User: The target is small ribosomal subunit protein uS11 from Anaplasma phagocytophilum.

Target sequence: MAVVKKKRNVVVGRVHICATYNNVIVTIADQQGHVLVTTSAGACNFKGSKKSTPYAAQETVARAVKAVIERNGMKTVSVCISGPGAGREAAIRAVQACNLNVTSIKDVTKLPHNGCKLPKRRRV

Starting minibinder: GPPPGMSPSQEFVWLFERLTDEQIDRWVDFMNRKRDELGPAYLDLDDPADMARALREFIAEERANQ

In silico complex, binder last:
Amino acid sequence: MAVVKKKRNVVVGRVHICATYNNVIVTIADQQGHVLVTTSAGACNFKGSKKSTPYAAQETVARAVKAVIERNGMKTVSVCISGPGAGREAAIRAVQACNLNVTSIKDVTKLPHNGCKLPKRRRV
Amino acid sequence: GPPPGMSPSQEFVWLFERLTDEQIDRWVDFMNRKRDELGPAYLDLDDPADMARALREFIAEERANQ
């Protein structure tokens, strides 16, 4: 992200936040599911226990959002958040504090149901 | 590879943090190419195990092209 590459105009997108006990992963995609940017607290140079802090979550979200605003002109998002984690609440607050219009926030955390992945449709 | 005993989320993070900035850009292109070729079921962006699986596929492809 050192050089801003203007890509196609994507005004409405989706923010997928995966909060784990020791990290936060942010992925921003268009409404068709094409990924525009992805990053984590580790990629933002946070190390060790600092990766699970509210500050790390805030910085991770802010960097991802800044990238899509600059590259794609994004203005409006819906948010899907999954998983537990110390940074979950901070990530929600960080998205709401960004220069984006947040239309919805959904908790998509999967229930702990024996974890069976069979049968998967096609690849999934 | 990643240390044994990692959860899917830990594995995804471990693999992701080893990517260069240039590889992150190619990883994004890889996910989108696979979605275009195989359909939207290829990857669930909200499932860390699925993200780790897909990232392992990307890394294997990168190694094959070296």

Expert: All structures and binding outcomes here are computed predictions rather than measurements.

User: What does Gln10Glu, in the binder's first helix, do?

Expert: It is predicted to strengthen binding, and this variant becomes the reference. Gln10 has no consistent partner, and Glu10 only grazes target Thr20. The added negative charge may suit this lysine- and arginine-rich target, but the contacts alone do not explain the gain.

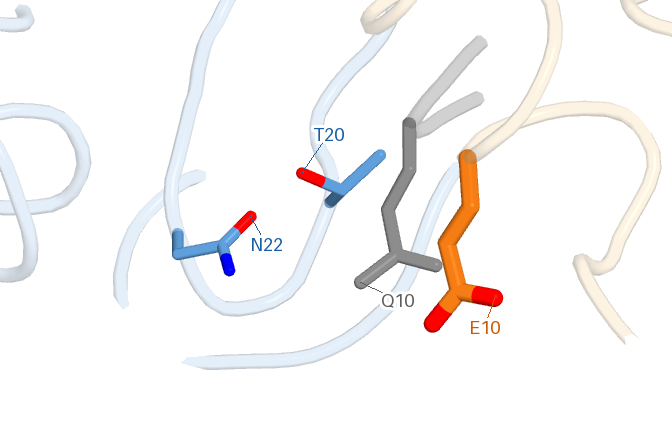
Gln10Glu beside target Thr20 and Asn22, with the old side chain gray, the new one orange and target residues blue. Each close-up shows one of several predicted models, with close polar atoms joined by dashes; the text goes by what most predictions agree on, which may be fewer bonds.

User: How about Phe16Tyr + Asn32Ala + Arg35Ala + Asp46Tyr?

Expert: This variant is far less likely to bind, by the model, and cannot be placed reliably on the target. In the reference, Phe16 rests against target Ile25 and the Thr38 to Ser40 strand. Binder Asn32 and Arg35 hydrogen-bond to the target backbone at Val35 and Gln32, and Asp46 bonds to target His16. Alanine cannot make such side-chain bonds, but no single substitution can be blamed.

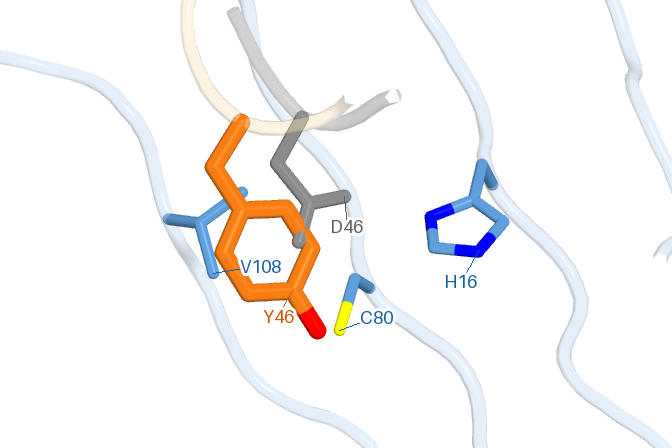
Asp46Tyr near target His16, Cys80 and Val108, with the variant laid onto the earlier design's pose.

User: And Phe12Leu + Glu17Asp + Asp36Ala + Asp46Leu?

Expert: The set underperforms badly in silico, with the binder settling differently. Leu12 keeps target Ile25 but loses Cys18. The shorter Asp17 retains the salt bridge to target Lys51 but gives up hydrogen bonds to Asn23 and Ser40. Ala36 lets go of target His34, while Leu46 trades the bond to target His16 for broader nonpolar contact. Lost polar pairings may be the cost, though their effects cannot be separated.

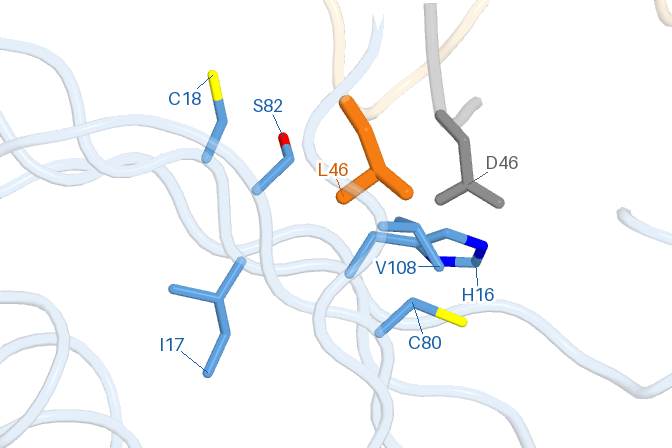
Asp46Leu among target His16, Ile17, Cys18, Cys80, Ser82 and Val108.

User: What about Arg35Tyr alone, in the second helix?

Expert: It is predicted to weaken binding sharply. Like the arginine, Tyr35 hydrogen-bonds to the backbone of target Gln32 and lies against Gly33 and His34, and it adds some contact with Gln32. Nothing in those contacts accounts for the drop.

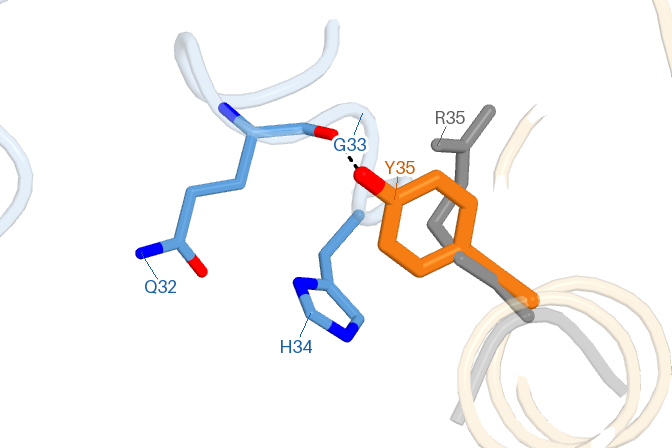
Arg35Tyr beside target Gln32, Gly33 and His34.

User: How does Glu17Asp + Met31Asn + Asn32Phe + Asp46Ser fare?

Expert: The combination is predicted to be very harmful. The binder moves, and Asp17 keeps target Ser40 and Lys51 but loses Asn23. Asn31 no longer touches target Val35, and Phe32 cannot hydrogen-bond to that residue's backbone. Ser46 loses hold of target His16, Cys80 and Val108. Several attachment points go together, so the damage probably has more than one source.

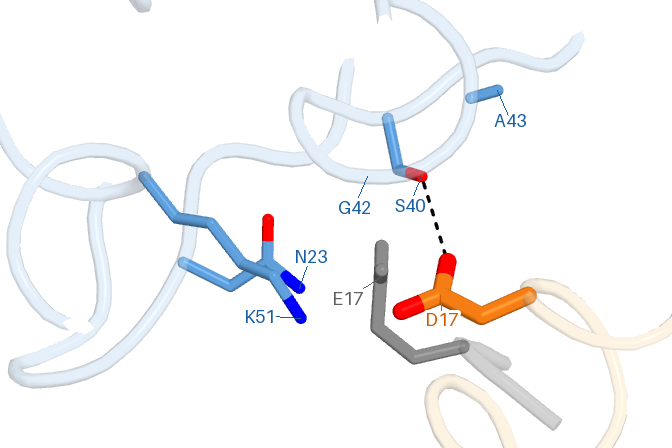
Glu17Asp near target Asn23, Ser40, Gly42, Ala43 and Lys51.

User: What happens with Met6Leu + Ser9Leu + Phe12Tyr + Val13Asn, in and just before the first helix?

Expert: This variant outperforms the reference in silico and replaces it, so these substitutions carry forward with Glu10. Where Ser9 only brushes the target, Leu9 nestles against its Cys18, Asn23 and Ile25. Asn13 exchanges valine's nonpolar contacts for hydrogen bonds to target Asn23 and Ser40. Tyr12 stays on target Ile25, and position 6 remains out of contact.

The binder also resettles. Leu45 reaches target Thr27 and the backbone of Asp46 bonds to target Ser82, while Glu17 loses target Asn23 and Lys51. A better match of polar and nonpolar groups is plausible, but the credit belongs to the set.

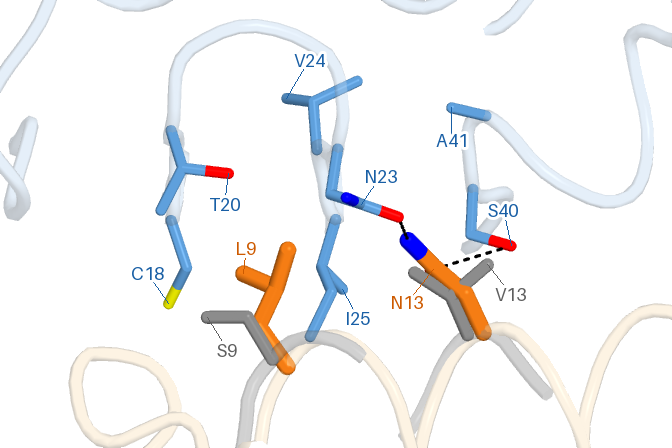
Val13Asn and Ser9Leu near target Cys18, Asn23, Ile25 and Ser40, with the old binder laid onto the new pose.

User: What does Asn13Leu do to that reference?

Expert: It makes the binder less likely to bind, by the model. Leucine leans on target Asn23 and Ile25 but cannot reproduce the amide's hydrogen bonds to Asn23 and Ser40. Binder Glu17 picks up both partners, yet that evidently does not compensate, which suggests the bonds are better made from position 13.

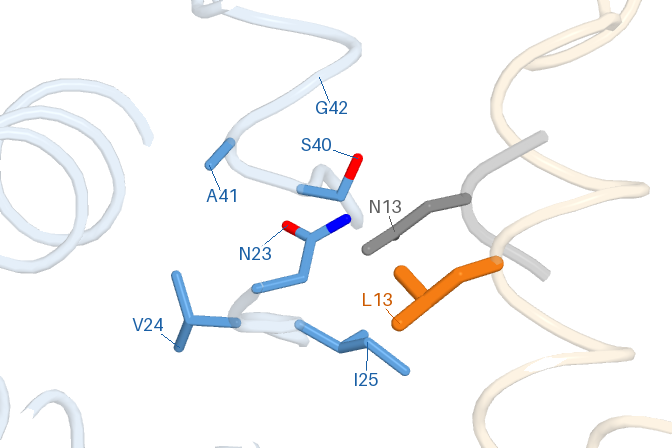
Asn13Leu near target Asn23, Ile25 and Ser40.

User: And Asp36Glu, in the second helix?

Expert: It is predicted to be harmless, though no improvement, so the reference stays. The longer side chain drops the hydrogen bond to target His34, while binder Glu17 regains its salt bridge to target Lys51. Either the His34 bond is worth little or the changes offset each other.

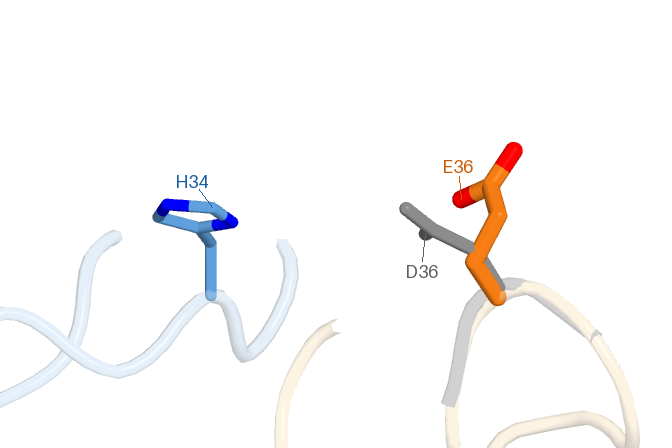
Asp36Glu beside target His34.

User: How about Met51Trp, in the third helix?

Expert: It is predicted to weaken binding greatly. The flexible methionine sits against target Ile25, whereas tryptophan meets Thr27. Binder Leu45 loses target Thr27 and Val35, and Asp46 loses its bond to target His16. The rigid ring probably crowds the neighboring binder loop out of its seat.

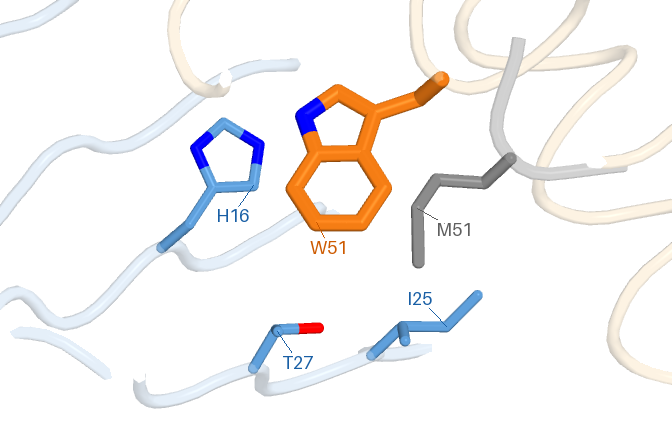
Met51Trp near target His16, Ile25 and Thr27.

User: What does Arg35His do?

Expert: Predicted binding is essentially unchanged, and the reference keeps arginine. Histidine preserves the hydrogen bond to the backbone of target Gln32 and the contact with Gly33. A long, fully charged side chain therefore seems unnecessary. Tyrosine makes the same bond and fares far worse, though, so that bond alone does not decide the outcome.

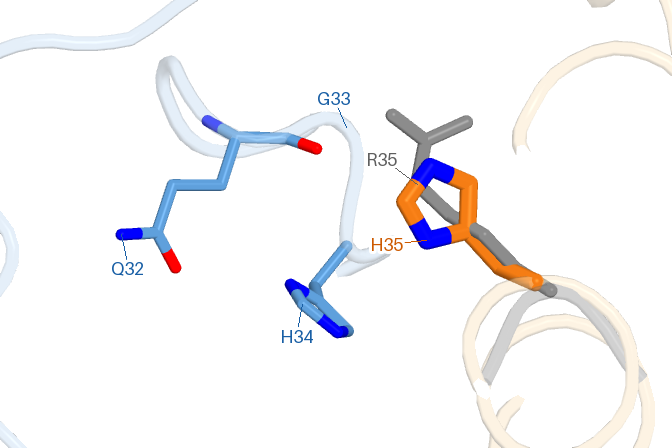
Arg35His beside target Gln32, Gly33 and His34.

User: And Asp21His, in the second helix?

Expert: This variant underperforms in silico. Asp21 has no lasting target contact, and His21 gains a hydrogen bond to the backbone of target Ala43. Elsewhere, however, binder Asp46 loses its backbone bond to target Ser82 and Met51 leaves target Ile25. The new bond may come at the expense of the overall fit, and removing a negative charge could also matter.

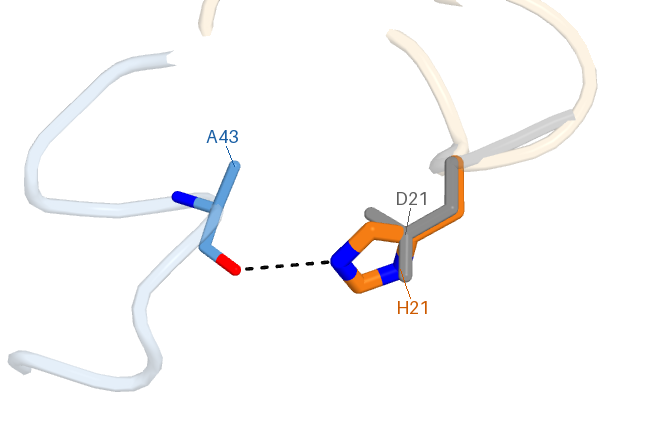
Asp21His beside target Ala43, with the old binder laid onto the new pose.

User: What about Asn32Phe by itself?

Expert: It is predicted to be severely harmful, and no dependable bound arrangement emerges. Binder Asn32 fits against target His34 and Val35 and hydrogen-bonds to the Val35 backbone. Phenylalanine is bulkier and has no polar group to offer, so this site likely needs a compact hydrogen-bonding side chain.

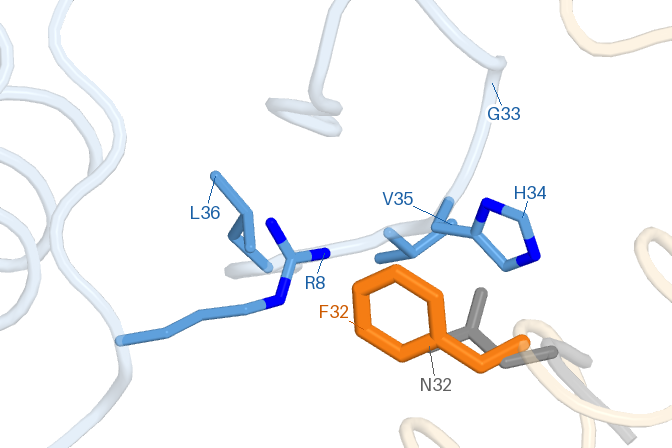
Asn32Phe near target Gly33, His34, Val35 and Leu36, with the variant laid onto the earlier design's pose.

User: How does Leu9Arg fare?

Expert: It is about as likely to bind as the reference, by the model, and is not kept. Arginine still touches target Cys18 but reaches toward Thr20, Ser82 and Gly83 instead of Asn23 and Ile25. As the binder adjusts, Asn13 loses its bond to target Ser40 and Glu17 gains one to target Asn23. Position 9 seems able to use different long side chains.

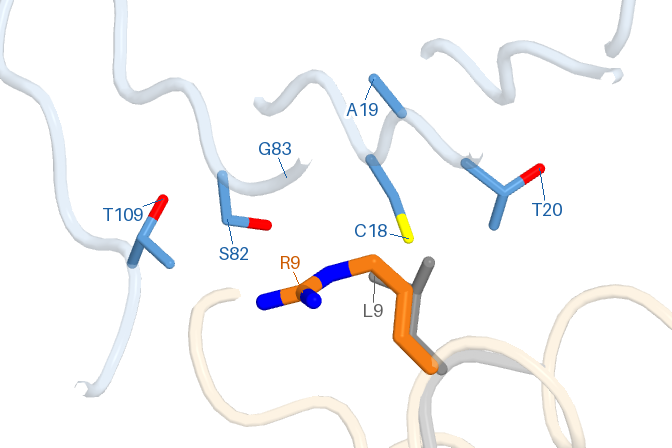
Leu9Arg near target Cys18, Thr20, Ser82 and Gly83, with the old binder laid onto the new pose.

User: And Asn13Thr?

Expert: It is predicted to weaken binding. Threonine is polar, but it only touches target Ile25, and the hydrogen bonds to Asn23 and Ser40 disappear. Binder Met51 also slips off target Ile25. Together with the leucine result, this suggests that asparagine's reach and its amide both matter.

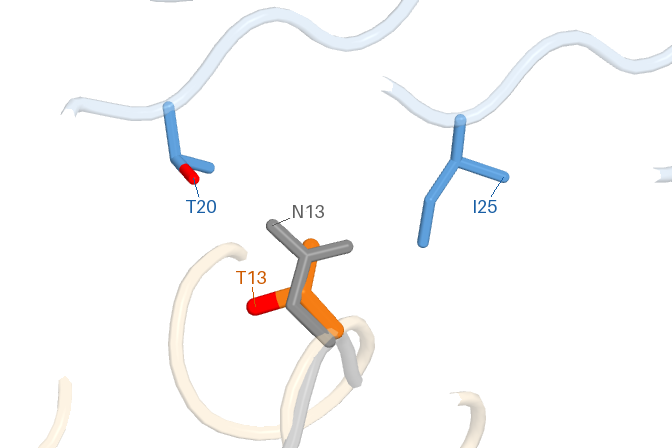
Asn13Thr near target Thr20 and Ile25, with the old binder laid onto the new pose.

User: What does Asp36Gln do?

Expert: It performs on a par with the reference in silico, so aspartate stays. The hydrogen bond to target His34 is lost, binder Met31 moves from target Val35 to Thr38, and Arg35 switches its backbone partner from target Gln32 to Gly33. Since glutamate is also tolerated, the His34 bond looks dispensable.

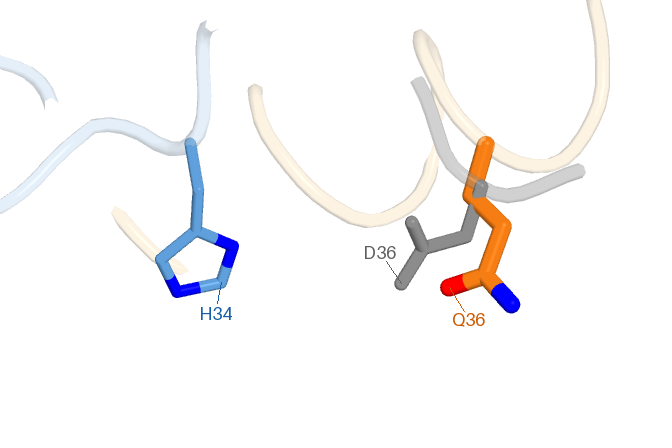
Asp36Gln beside target His34.

User: How about Asp25Glu + Asn32Phe + Asp44Asn + Asp46Glu?

Expert: The set is much less likely to bind, by the model, and its placement is uncertain. In the reference, binder Asp25 has no regular partner, Asp44 forms a salt bridge with target Lys110, and Asp46 bonds to target His16 and Ser82. Asn32Phe alone gives a similar predicted collapse, so this says little about the other substitutions.

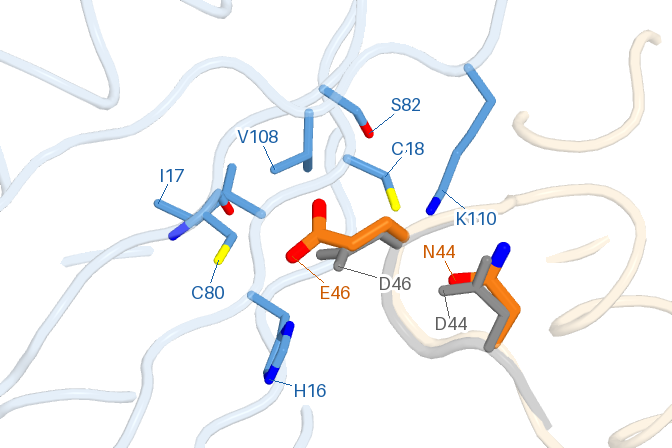
Asp46Glu and Asp44Asn near target His16, Ser82, Val108 and Lys110, with the variant laid onto the earlier design's pose.

User: And Asp46Trp alone, in the loop between the second and third helices?

Expert: It is predicted to be strongly harmful. Tryptophan still lies against target His16 and Val108 and keeps the backbone bond to Ser82, but the side-chain hydrogen bond to His16 is gone. Binder Asp36 also releases target His34, a loss tolerated in other variants. The likelier cause is replacing a small, acidic partner for His16 with a bulky ring.

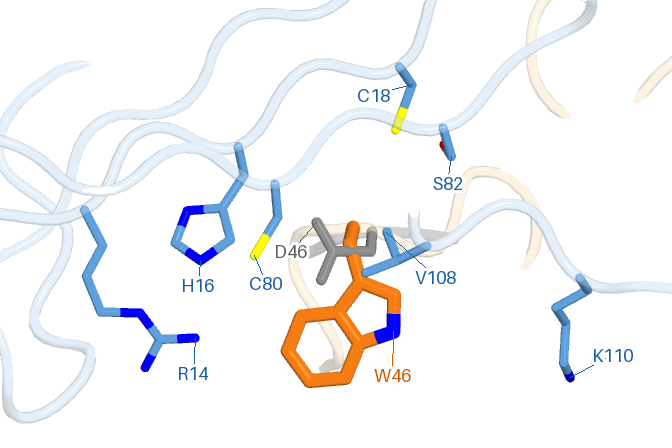
Asp46Trp near target His16, Ser82, Val108 and Lys110.

User: What happens with Leu45Asn, next door?

Expert: It underperforms by a wide margin in silico. Leucine spans target His16, Thr27 and Val35, while asparagine keeps only His16. The binder shifts, with Asp46 losing its backbone bond to target Ser82 and Met51 losing target Ile25. Leucine's nonpolar branch probably anchors this loop on the target's sheet.

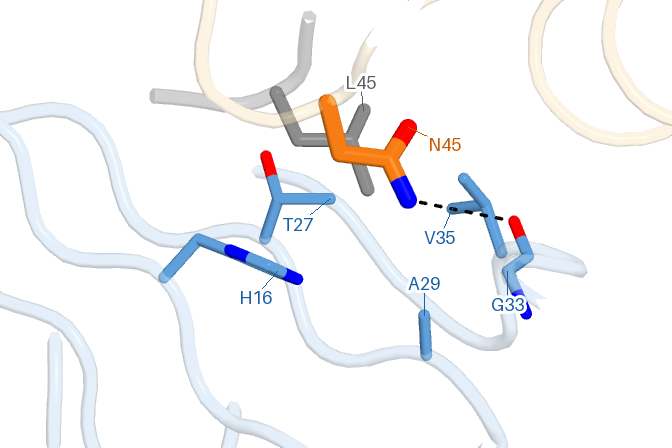
Leu45Asn near target His16, Thr27 and Val35.

User: Which design is best overall, and what does this target want?

Expert: The best carries Met6Leu + Ser9Leu + Gln10Glu + Phe12Tyr + Val13Asn. It is predicted to bind far better than the starting design, with a confidently modelled interface.

Final sequence: GPPPGLSPLEEYNWLFERLTDEQIDRWVDFMNRKRDELGPAYLDLDDPADMARALREFIAEERANQ

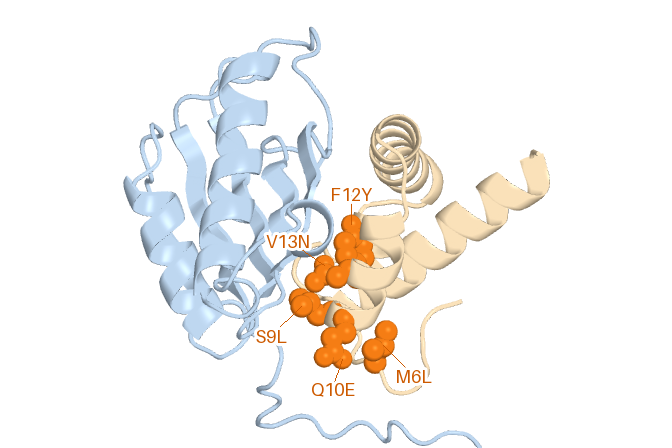
The whole final complex, with the target pale blue, the binder pale orange and side chains that differ from the start as orange spheres.

The predictions favor compact polar side chains at three binder positions: Asn13 for target Asn23 and Ser40, Asn32 for the backbone of target Val35, and Asp46 for target His16. They also favor nonpolar Leu45 against target His16, Thr27 and Val35, and flexible Met51 on target Ile25. Glu10 is preferred to glutamine despite little direct contact.

Binder Tyr12 on target Ile25, Phe16 along target Thr38 to Ser40, Val28 and Met31 on target Val35, and Asp44 with target Lys110 also form part of the modelled interface, though no variant isolates them. There is latitude at binder position 9 (leucine or arginine), 35 (arginine or histidine) and 36 (aspartate, glutamate or glutamine).

The predictions argue against large aromatic rings at binder positions 32, 35, 46 and 51, asparagine at 45, histidine at 21, and leucine or threonine at 13. On this target, they favor keeping the well-fitted hydrogen bonds and nonpolar anchors over adding bulk for extra contact.